# Fitting an antibody to the loops of ribosomal protein bS6c

Acidic side chains and exposed backbone groups are comfortable in water, so a binder that covers them must make up for the water it displaces. This site on small ribosomal subunit protein bS6c, from Phaeodactylum tricornutum, poses that problem with polar loops bordered by helix and strand.

Target sequence: MPLLRKYEIMILLTEEFNDSELKTWVFNYAKNLRKFSVCDISVISRGKHNLAYPIETKMKGNYIQLNFSSMPKYITNFSKTLKMDSNVLRFLVFNKQL

Starting antibody Fv: VH: EVQLVQSGAEVKKPGASVKVSCKASGYTFTSHLMYWVRQAPGQGLEWIGEIKPLSGVTNFNEKFKSRATLTVDTSTSTAYLELSSLRSEDTAVYYCARYPGDNYWGQGTLVTVSS VL: DIQMTQSPSSLSASVGDRVTITCKASQNIIGMLAWFQQKPGKAPKGLIRSASTLESGVPSRFSGSGSGTDFTLTISSLQPEDFATYYCQQTNSPPHTFGQGTKVEIK

Folding the sequences together gives this model.
């Protein structure tokens, strides 16, 4: 019985991305998620700004919120992809079990 | 103005280690990663690895992973590459470079490995 | 690792010529490709990022195009200062591999 859980990933991308580069990055990452049969994918661009929460220091960059449902076993793969991505400054994964 | 200033040339014997520094100025050091590239005489560019200064996360070309160490000192805005177990094939100019956005490179550090 | 293959490996051209250099990736890199210029004894200089975005201070005679696996750097009217070696680099995933370079020489 596979259990799908709701996840949110908050991603801080380089401030150097223009709008086209940002859309391309989001498209590619969403495509990567779909390879693992995730569903209910939604993407929220939070724009460029300095944000201290949930990060202890202010970081300038493009903030992306990804919401999706996935089996827990795939979250390690998604996190590894972000860790290896040179355009990702920081990310946080939240399990939204509501 | 963004500048990356590297330490001076090094002459090493096989089996030794070398540590090259790259001091950054003109931008927020933690907002970009630093990567390292080398170029042997008359040869092309070879990517070594990268470090994210804020998190310390590194990614390496597998060729160098066992011998290369990347570190940063955020208080001095300086990145370091240490390469151990040097061989003559490691003779090259070593560059640091900022990523992403517009590309800024250090001036290069010649490391010569000879007996 | 993603292999980057440049063509040609060298070329001879005259001032005023249109020069085209191609770069092929061994797998889809979307548009995550950069172009660099390197003169002897100097560090590489960035020209193009994200396949087609001109870097600051780079003359408009340089342009880049392509997506997926096939990319092109074009110099619309070659100038004396453009005789150099040109490299492509994929920036999609580590290791950020370079092409082998294209040497542009005066004819």
């Amino acid at each position: 019985m596979p259990l799908l859980r709701k996840y949110e990933i908050m991603i801080l991308l380089t401030e150097e991305f223009n709008d086209s580069e940002l859309k391309t990055w989001v498209f590619n990452y969403a495509k990567n998620l779909r390879k693992f049969s995730v569903c209910d994918i939604s993407v929220i661009s939070r724009g460029k700004h300095n944000l201290a929460y949930p990060i202890e220091t202010k970081m300038k960059g493009n903030y992306i919120q990804l919401n999706f449902s996935s089996m827990p076993k795939y979250i390690t793969n998604f996190s590894k992809t972000l860790k290896m991505d040179s355009n990702v400054l920081r990310f946080l994964v939240f399990n939204k079990q509501l | 103005e963004v500048q990356l200033v590297q330490s001076g040339a090094e002459v090493k014997k096989p089996g030794a280690s070398v540590k090259v520094s790259c001091k950054a100025s003109g931008y927020t050091f933690t907002s970009h990663l630093m990567y390292w590239v080398r170029q042997a005489p008359g040869q092309g560019l070879e990517w070594i690895g990268e470090i994210k200064p804020l998190s310390g996360v590194t990614n390496f070309n597998e060729k160098f992973k066992s011998r290369a160490t990347l570190t940063v000192d955020t208080s001095t805005s300086t990145a370091y590459l240490e390469l151990s177990s040097l061989r003559s094939e490691d003779t090259a100019v070593y560059y640091c470079a900022r990523y992403p956005g517009d590309n800024y490179w250090g001036q290069g550090t010649l490391v010569t490995v000879s007996s | 690792d993603i292999q980057m293959t440049q063509s040609p490996s060298s070329l001879s051209a005259s001032v005023g010529d249109r020069v085209t250099i191609t770069c092929k990736a061994s797998q889809n890199i979307i548009g995550m490709l950069a172009w660099f210029q390197q003169k002897p004894g100097k560090a590489p200089k960035g020209l193009i990022r994200s396949a087609s975005t001109l870097e600051s201070g780079v003359p408009s005679r340089f342009s880049g195009s392509g997506s997926g696996t096939d990319f092109t750097l074009t110099i619309s009217s070659l100038q004396p200062e453009d005789f150099a070696t040109y490299y492509c680099q994929q920036t999609n995933s580590p290791p950020h591999t370079f092409g082998q370079g294209t040497k542009v020489e005066i004819k």

Every structure and effect described here comes from computational prediction, not measurement. H: and L: mark the binder's heavy and light chains, and residues without a prefix belong to the target. Numbering runs sequentially along each chain, not by an antibody scheme. Each step is compared with the reference, the best design so far, which is initially the starting Fv.

## Step 1: The heavy-chain loops

With H:His32Tyr, H:Leu54Met, H:Asn59Tyr and H:Pro100Arg, computed binding goes down sharply. In the reference, H:His32 hydrogen-bonds to Glu16, H:Leu54 lies against Met59 and Arg90, H:Asn59 meets Met84, and H:Pro100 rests on Thr14. The variant cannot be placed reliably, so its contacts offer no explanation.

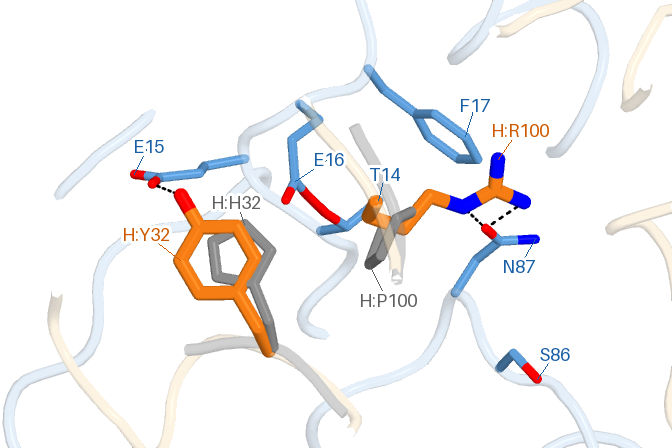
H:Pro100Arg and H:His32Tyr near Thr14, Glu16 and Asn87, with old side chains gray, new ones orange and target residues blue. Only one of the repeated predictions is pictured each time, with dashes for its possible hydrogen bonds; the discussion ignores those that don't recur across predictions.

## Step 2: CDR-H3 and CDR-L1

The pair H:Asn103Arg and L:Met32Leu scores above the starting design and becomes the reference. H:Asn103 has no consistent partner, whereas the arginine forms a salt bridge with Glu16. L:Met32 only grazes Asn87, while the leucine sits against Glu16 and Phe17.

The pose shifts, bringing H:Ser31 onto Met59 and taking Glu16 away from H:His32 and H:Arg98. The new charge pairing and nonpolar contact may both help, but their effects cannot be separated.

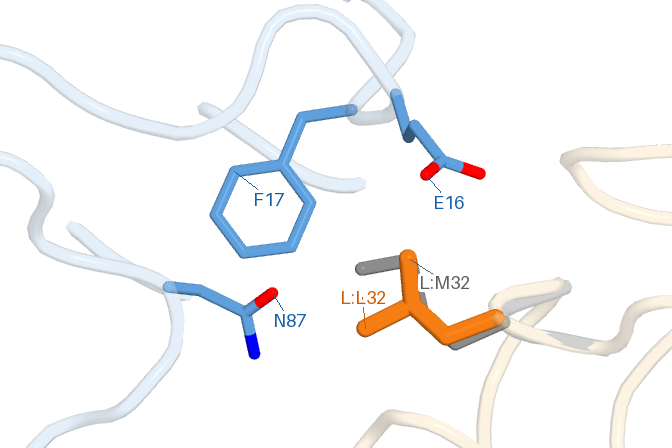
L:Met32Leu beside Glu16, Phe17 and Asn87, with the old binder overlaid on the new pose.

## Step 3: CDR-H1 and both CDR3 loops

Combining H:His32Tyr, H:Tyr99Phe, H:Pro100His and L:Thr91Val gives a much poorer predicted binder. H:Tyr99 hydrogen-bonds to Thr14 and Asn87, but phenylalanine, lacking the hydroxyl, only brushes Ser86 and Asn87. The backbone bond from L:Thr91 to Asn87 also disappears. H:Tyr32 gains a hydrogen bond to Glu15, and H:His100 bonds to Thr14, Glu16 and Ser86, apparently without repaying these losses.

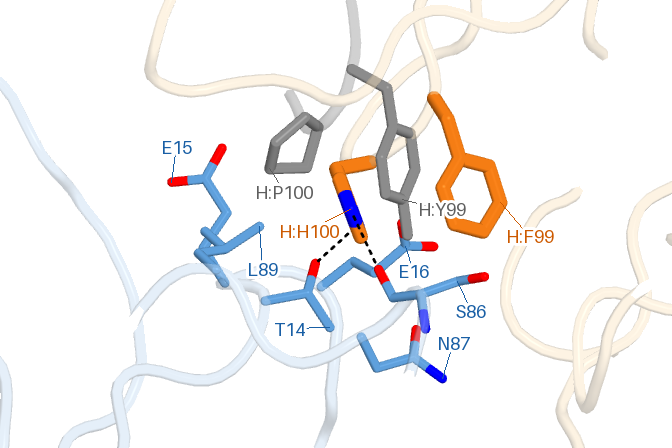
H:Pro100His and H:Tyr99Phe among Thr14, Glu16, Ser86 and Asn87.

## Step 4: Branched side chains

H:Thr30Val, H:Val57Ile, H:Pro100Val and L:Thr91Ile are together computed to be strongly unfavorable. H:Ile57 keeps the contact with Lys83. However, H:Val100 trades proline's packing against Glu16 and Leu89 for glancing contacts, and L:Ile91 loses the backbone bond to Asn87. Proline restricts backbone shape, so replacing it may loosen CDR-H3.

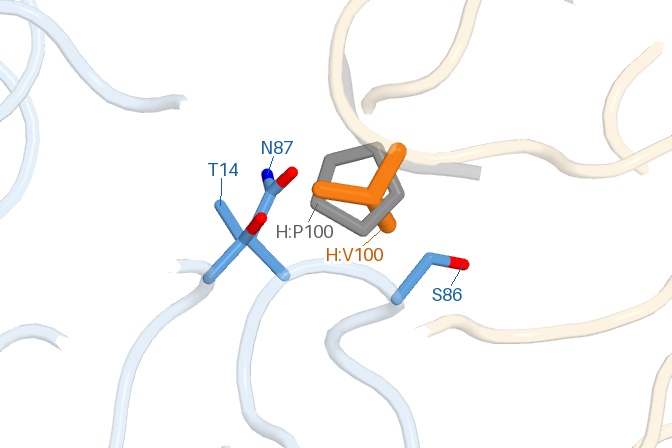
H:Pro100Val near Thr14, Ser86 and Asn87, with the old binder overlaid on the new pose.

## Step 5: Backbone and charge in CDR-H3

After H:Gly101Pro and H:Arg103Asp, the design scores far below the reference. There, the H:Gly101 backbone bonds to Glu15 and Glu16, and H:Arg103 pairs with Glu16. No dependable pose emerges for the variant, but chemistry suggests two problems: proline has no backbone NH to donate, and aspartate should repel the glutamates.

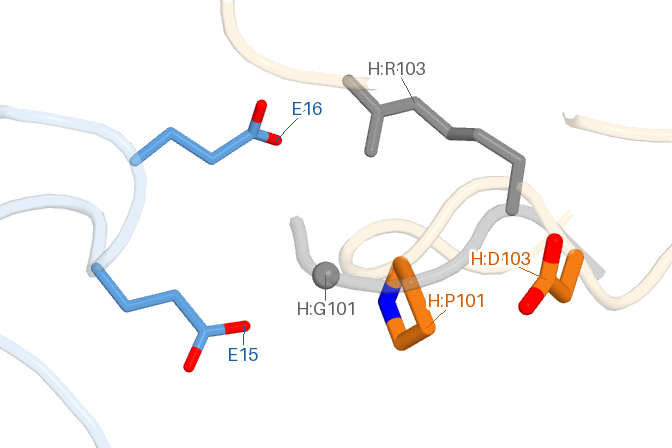
H:Gly101Pro and H:Arg103Asp beside Glu15 and Glu16, overlaid on the earlier pose.

## Step 6: CDR-H3 and CDR-L1

Computed binding falls steeply with H:Tyr99Phe, H:Pro100His, H:Gly101Pro and L:Leu32Met. In a shifted pose, H:Phe99 leans on Ser86 without tyrosine's hydrogen bonds, although H:His100 now bonds to Asn87. H:Pro101 touches Glu16 but lacks glycine's backbone bonds, and L:Met32 gives up Glu16 and Phe17. The combined loss of bonding and packing probably outweighs the new contacts.

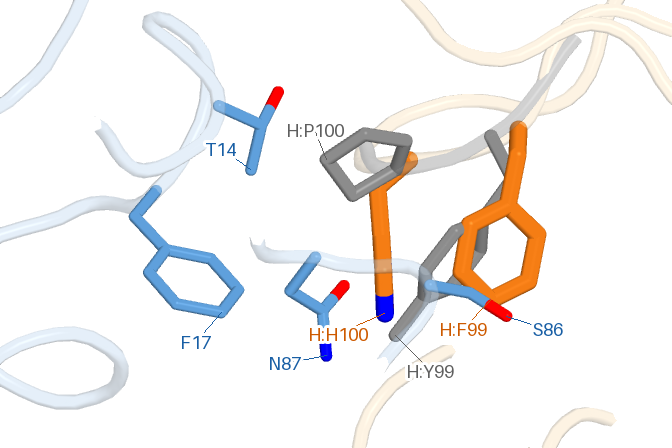
H:Pro100His and H:Tyr99Phe near Thr14, Ser86 and Asn87, with the old binder overlaid on the new pose.

## Step 7: CDR-H2 and the light chain

H:Leu54Trp, L:Ile30Leu, L:Thr91Ser and L:Asn92Leu yield a better predicted binder, and all four carry forward into the new reference. Where H:Leu54 meets only Arg90, tryptophan covers Leu89 and Arg90 and hydrogen-bonds to the Leu89 backbone. Its indole offers both a broad face and an NH donor.

L:Leu30 extends isoleucine's contact with Glu21 to Phe17 and Thr24. L:Ser91 and L:Leu92 preserve the backbone bonds to Asn87. Broader packing plausibly explains the gain, though no substitution is tested alone.

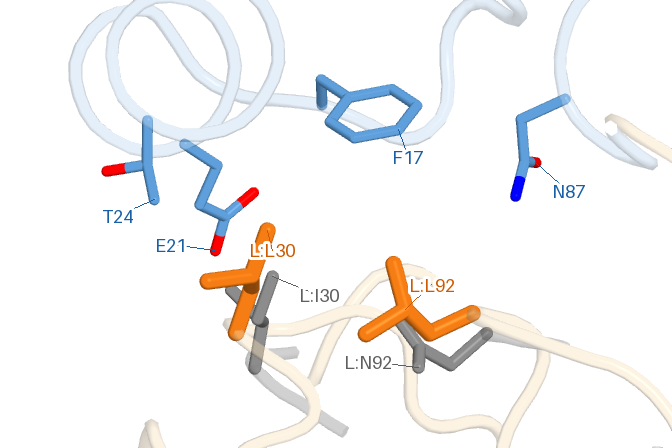
L:Ile30Leu and L:Asn92Leu with Phe17, Glu21, Thr24 and Asn87.

## Step 8: Both CDR3 loops

The variant carrying H:Arg103Lys and L:Leu92Ser scores far below the reference. Lysine keeps the positive charge yet loses the Glu16 salt bridge, perhaps because it lacks arginine's reach and forked array of donors. L:Ser92 loses the backbone bond to Asn87, suggesting that a side chain can matter even when the backbone makes the contact.

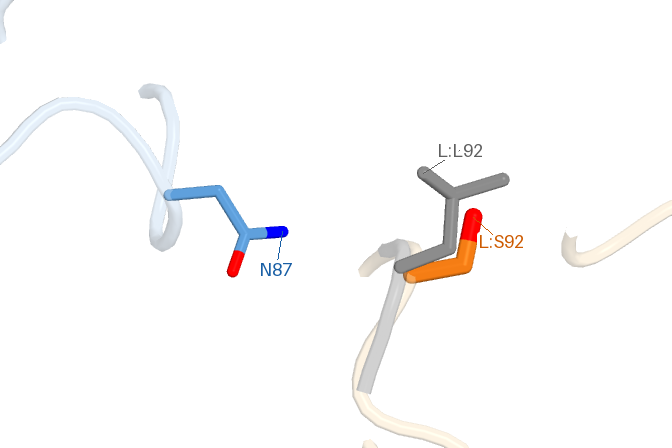
L:Leu92Ser beside Asn87.

## Step 9: CDR-L1 and CDR-L3

Introducing L:Leu32Phe and L:Ser91Thr is computed to be highly unfavorable. Phenylalanine reaches beyond Phe17 to Thr24 and Trp25, but L:Leu30 loses Phe17, H:Arg103 loses its salt bridge, and L:Thr91 only skims Asn87. Threonine makes the Asn87 backbone bond in the previous reference, so crowding by the larger ring is a plausible, unproven cause.

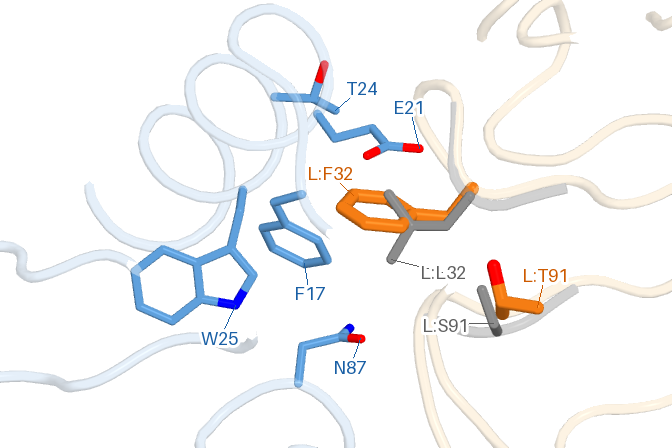
L:Leu32Phe and L:Ser91Thr near Phe17, Thr24, Trp25 and Asn87, with the old binder overlaid on the new pose.

## Step 10: CDR-H1 and both CDR3 loops

H:Leu33Asn, H:Gly101Lys, H:Arg103Lys and L:Asn92's successor change, L:Leu92Tyr, send computed binding far down. H:Asn33 exchanges packing against Ser86 for a hydrogen bond to its backbone. Neither lysine finds a lasting partner, so Glu16 loses a hydrogen bond and a salt bridge, while L:Tyr92 lets go of Asn87. Positive charge seems insufficient without suitable geometry.

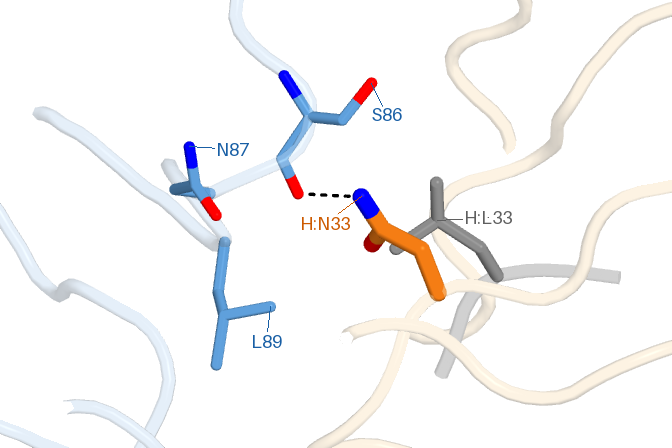
H:Leu33Asn beside Ser86, Asn87 and Leu89.

## Step 11: CDR-H2 and CDR-L1

With H:Trp54Tyr and L:Leu30Asn, the Fv is a poorer predicted binder. Tyrosine keeps Arg90 and reaches Ile55, Thr57 and Met59, but abandons Leu89 and its backbone bond. Asparagine leaves the Phe17, Glu21 and Thr24 patch for a faint contact with Asn28. This fits a role for the contacts gained in step 7, without showing which matters more.

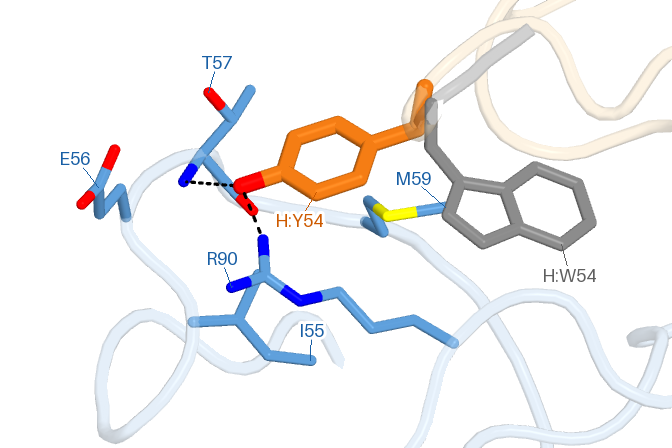
H:Trp54Tyr among Ile55, Thr57, Met59 and Arg90, with the old binder overlaid on the new pose.

## Step 12: CDR-H3 and the light framework

Together, H:Gly101Arg and L:Arg49Ala score below the reference. H:Arg101 retains the backbone bond to Glu16 and lies against Glu15, but forms no salt bridge. Alanine removes the bridges from L:Arg49 to both glutamates. Net charge is unchanged, so the placement of the arginine appears to count.

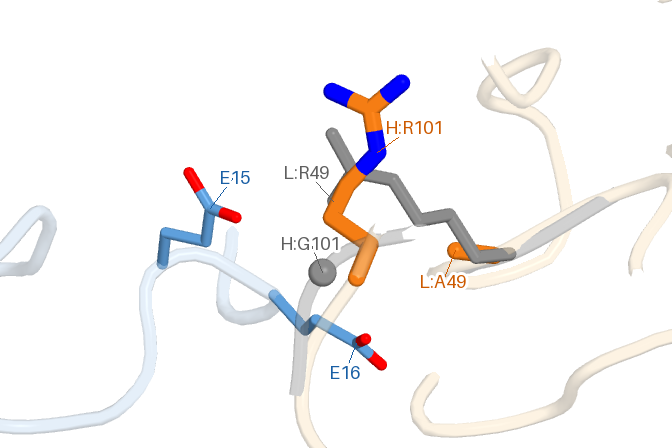
H:Gly101Arg and L:Arg49Ala beside Glu15 and Glu16.

## Step 13: Aromatic rings and an aspartate

Computed binding drops heavily on making H:Lys52Tyr, H:Trp54Phe, H:Pro100Tyr and L:Ser50Asp. In the reference, H:Lys52 bonds to the backbones of Lys83, Asp85 and Val88, H:Pro100 rests on Thr14 and Glu16, and L:Ser50 bonds to Glu16. The variant's placement is uncertain. Tyrosine probably cannot mimic lysine's ammonium group among backbone carbonyls, phenylalanine has no donor for Leu89, and aspartate may repel Glu16.

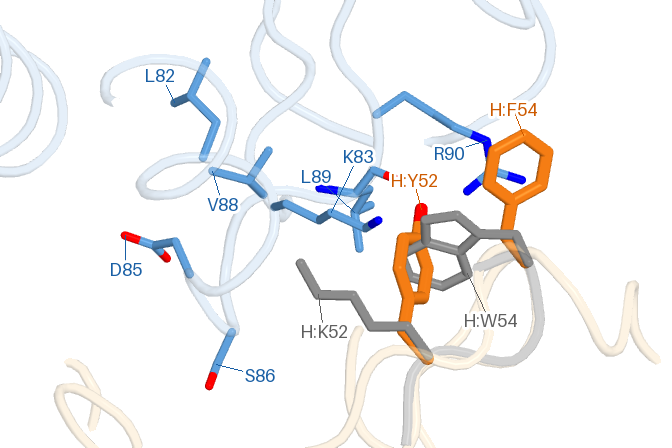
H:Lys52Tyr and H:Trp54Phe near Lys83, Asp85, Val88 and Leu89, overlaid on the earlier pose.

## Step 14: CDR-H2, CDR-H3 and CDR-L1

The set H:Lys52Ile, H:Trp54His, H:Gly101Phe and L:Leu32Val makes a far poorer predicted binder. Without a trustworthy pose, the reasons are conjecture. Isoleucine cannot supply lysine's hydrogen bonds, histidine and valine offer less surface to Leu89 and Phe17 respectively, and phenylalanine may disturb the backbone's approach to Glu16.

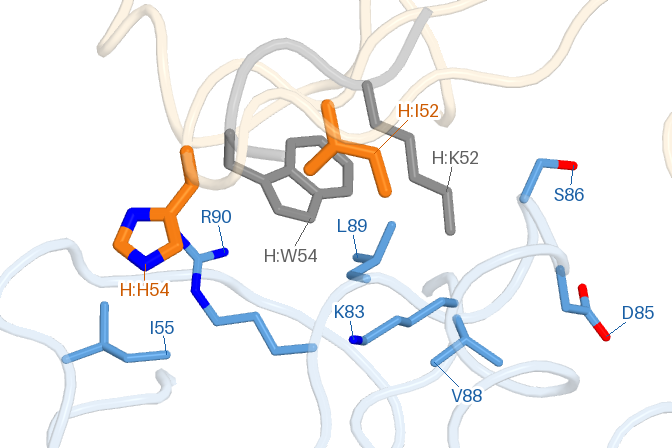
H:Lys52Ile and H:Trp54His near Lys83, Asp85, Val88, Leu89 and Arg90.

## Step 15: Heavy loops and the light framework

H:Ser31Val, H:Tyr99Asp, H:Pro100Thr and L:Arg49Lys are computed to be very unfavorable as a group. Valine maintains serine's contact with Met59. H:Asp99 loses tyrosine's hold on Asn87, and both it and H:Thr100 scarcely reach Glu16. L:Lys49 does not reproduce arginine's salt bridges. A weakened grip on the acidic loop, possibly worsened by aspartate's charge, is the likely explanation.

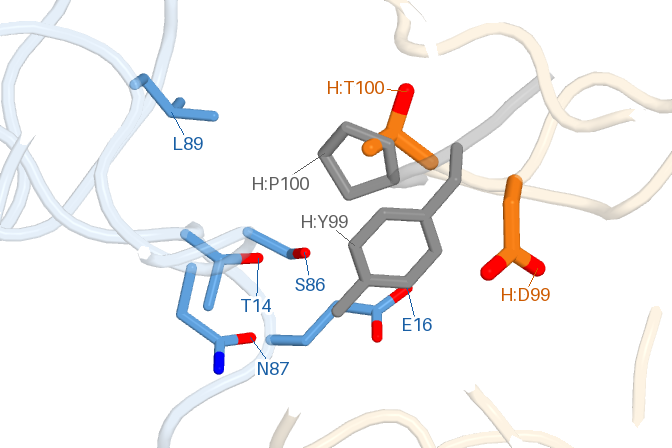
H:Tyr99Asp and H:Pro100Thr among Thr14, Glu16, Ser86 and Asn87.

## Step 16: Charge and polarity in CDR-H2

Pairing H:Lys52Glu with H:Val57Asn takes computed binding sharply down. The variant has no well-defined pose to inspect. Glutamate would face the carbonyl oxygens of Lys83, Asp85 and Val88 with negative charge in place of lysine's donors, and asparagine may suit Met84 less well than nonpolar valine does.

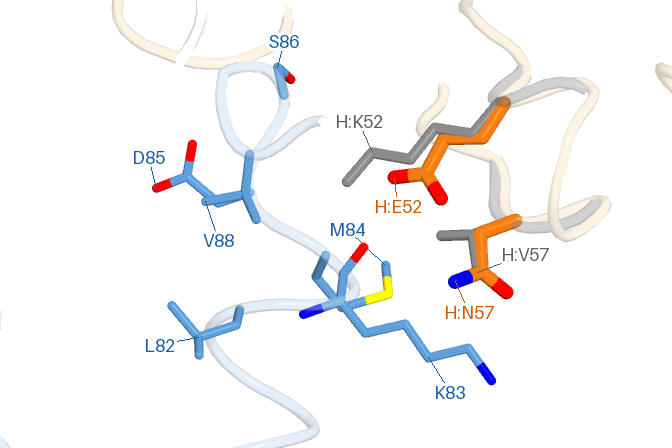
H:Lys52Glu and H:Val57Asn near Lys83, Met84, Asp85 and Val88, overlaid on the earlier pose.

## What this target wants from a binder

The best design is the step 7 reference, a far better predicted binder than the start. It carries H:Leu54Trp, H:Asn103Arg, L:Ile30Leu, L:Met32Leu, L:Thr91Ser and L:Asn92Leu.

Final sequences: VH: EVQLVQSGAEVKKPGASVKVSCKASGYTFTSHLMYWVRQAPGQGLEWIGEIKPWSGVTNFNEKFKSRATLTVDTSTSTAYLELSSLRSEDTAVYYCARYPGDRYWGQGTLVTVSS VL: DIQMTQSPSSLSASVGDRVTITCKASQNILGLLAWFQQKPGKAPKGLIRSASTLESGVPSRFSGSGSGTDFTLTISSLQPEDFATYYCQQSLSPPHTFGQGTKVEIK

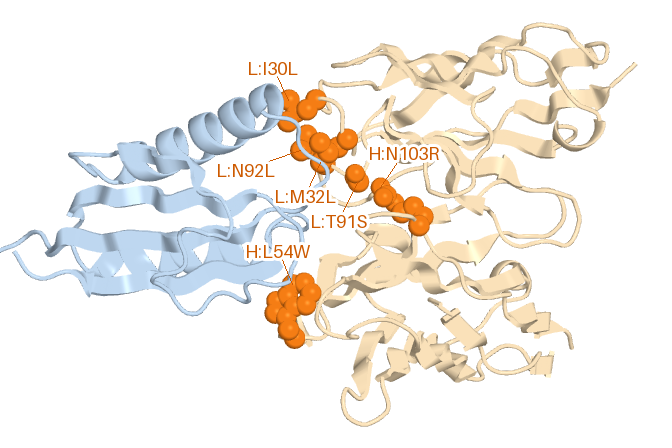
The whole final complex, with the target pale blue, the binder pale orange and side chains that differ from the start as orange spheres.

Because substitutions always come in groups, preferences at single positions are inferences. At the acidic loop, the predictions favor arginines, with H:Arg103 facing Glu16 and L:Arg49 bridging Glu15 and Glu16. Compact H:Pro100, H:Gly101 and L:Ser50 support them.

From Lys83 to Val88, the predictions favor well-placed hydrogen bonds. H:Lys52 donates to the backbone, H:Glu50 and L:His96 engage Ser86, and H:Tyr99 joins the backbones of L:Ser91 and L:Leu92 around Asn87. On either side they favor fitted packing, with H:Trp54 against Leu89 and Arg90, and L:Leu30 and L:Leu32 against Phe17.

The same predictions argue against replacing H:Lys52, swapping either arginine for lysine, adding acids near Glu16, enlarging L:Leu32 to a ring, or altering the stretch from H:Tyr99 to H:Gly101.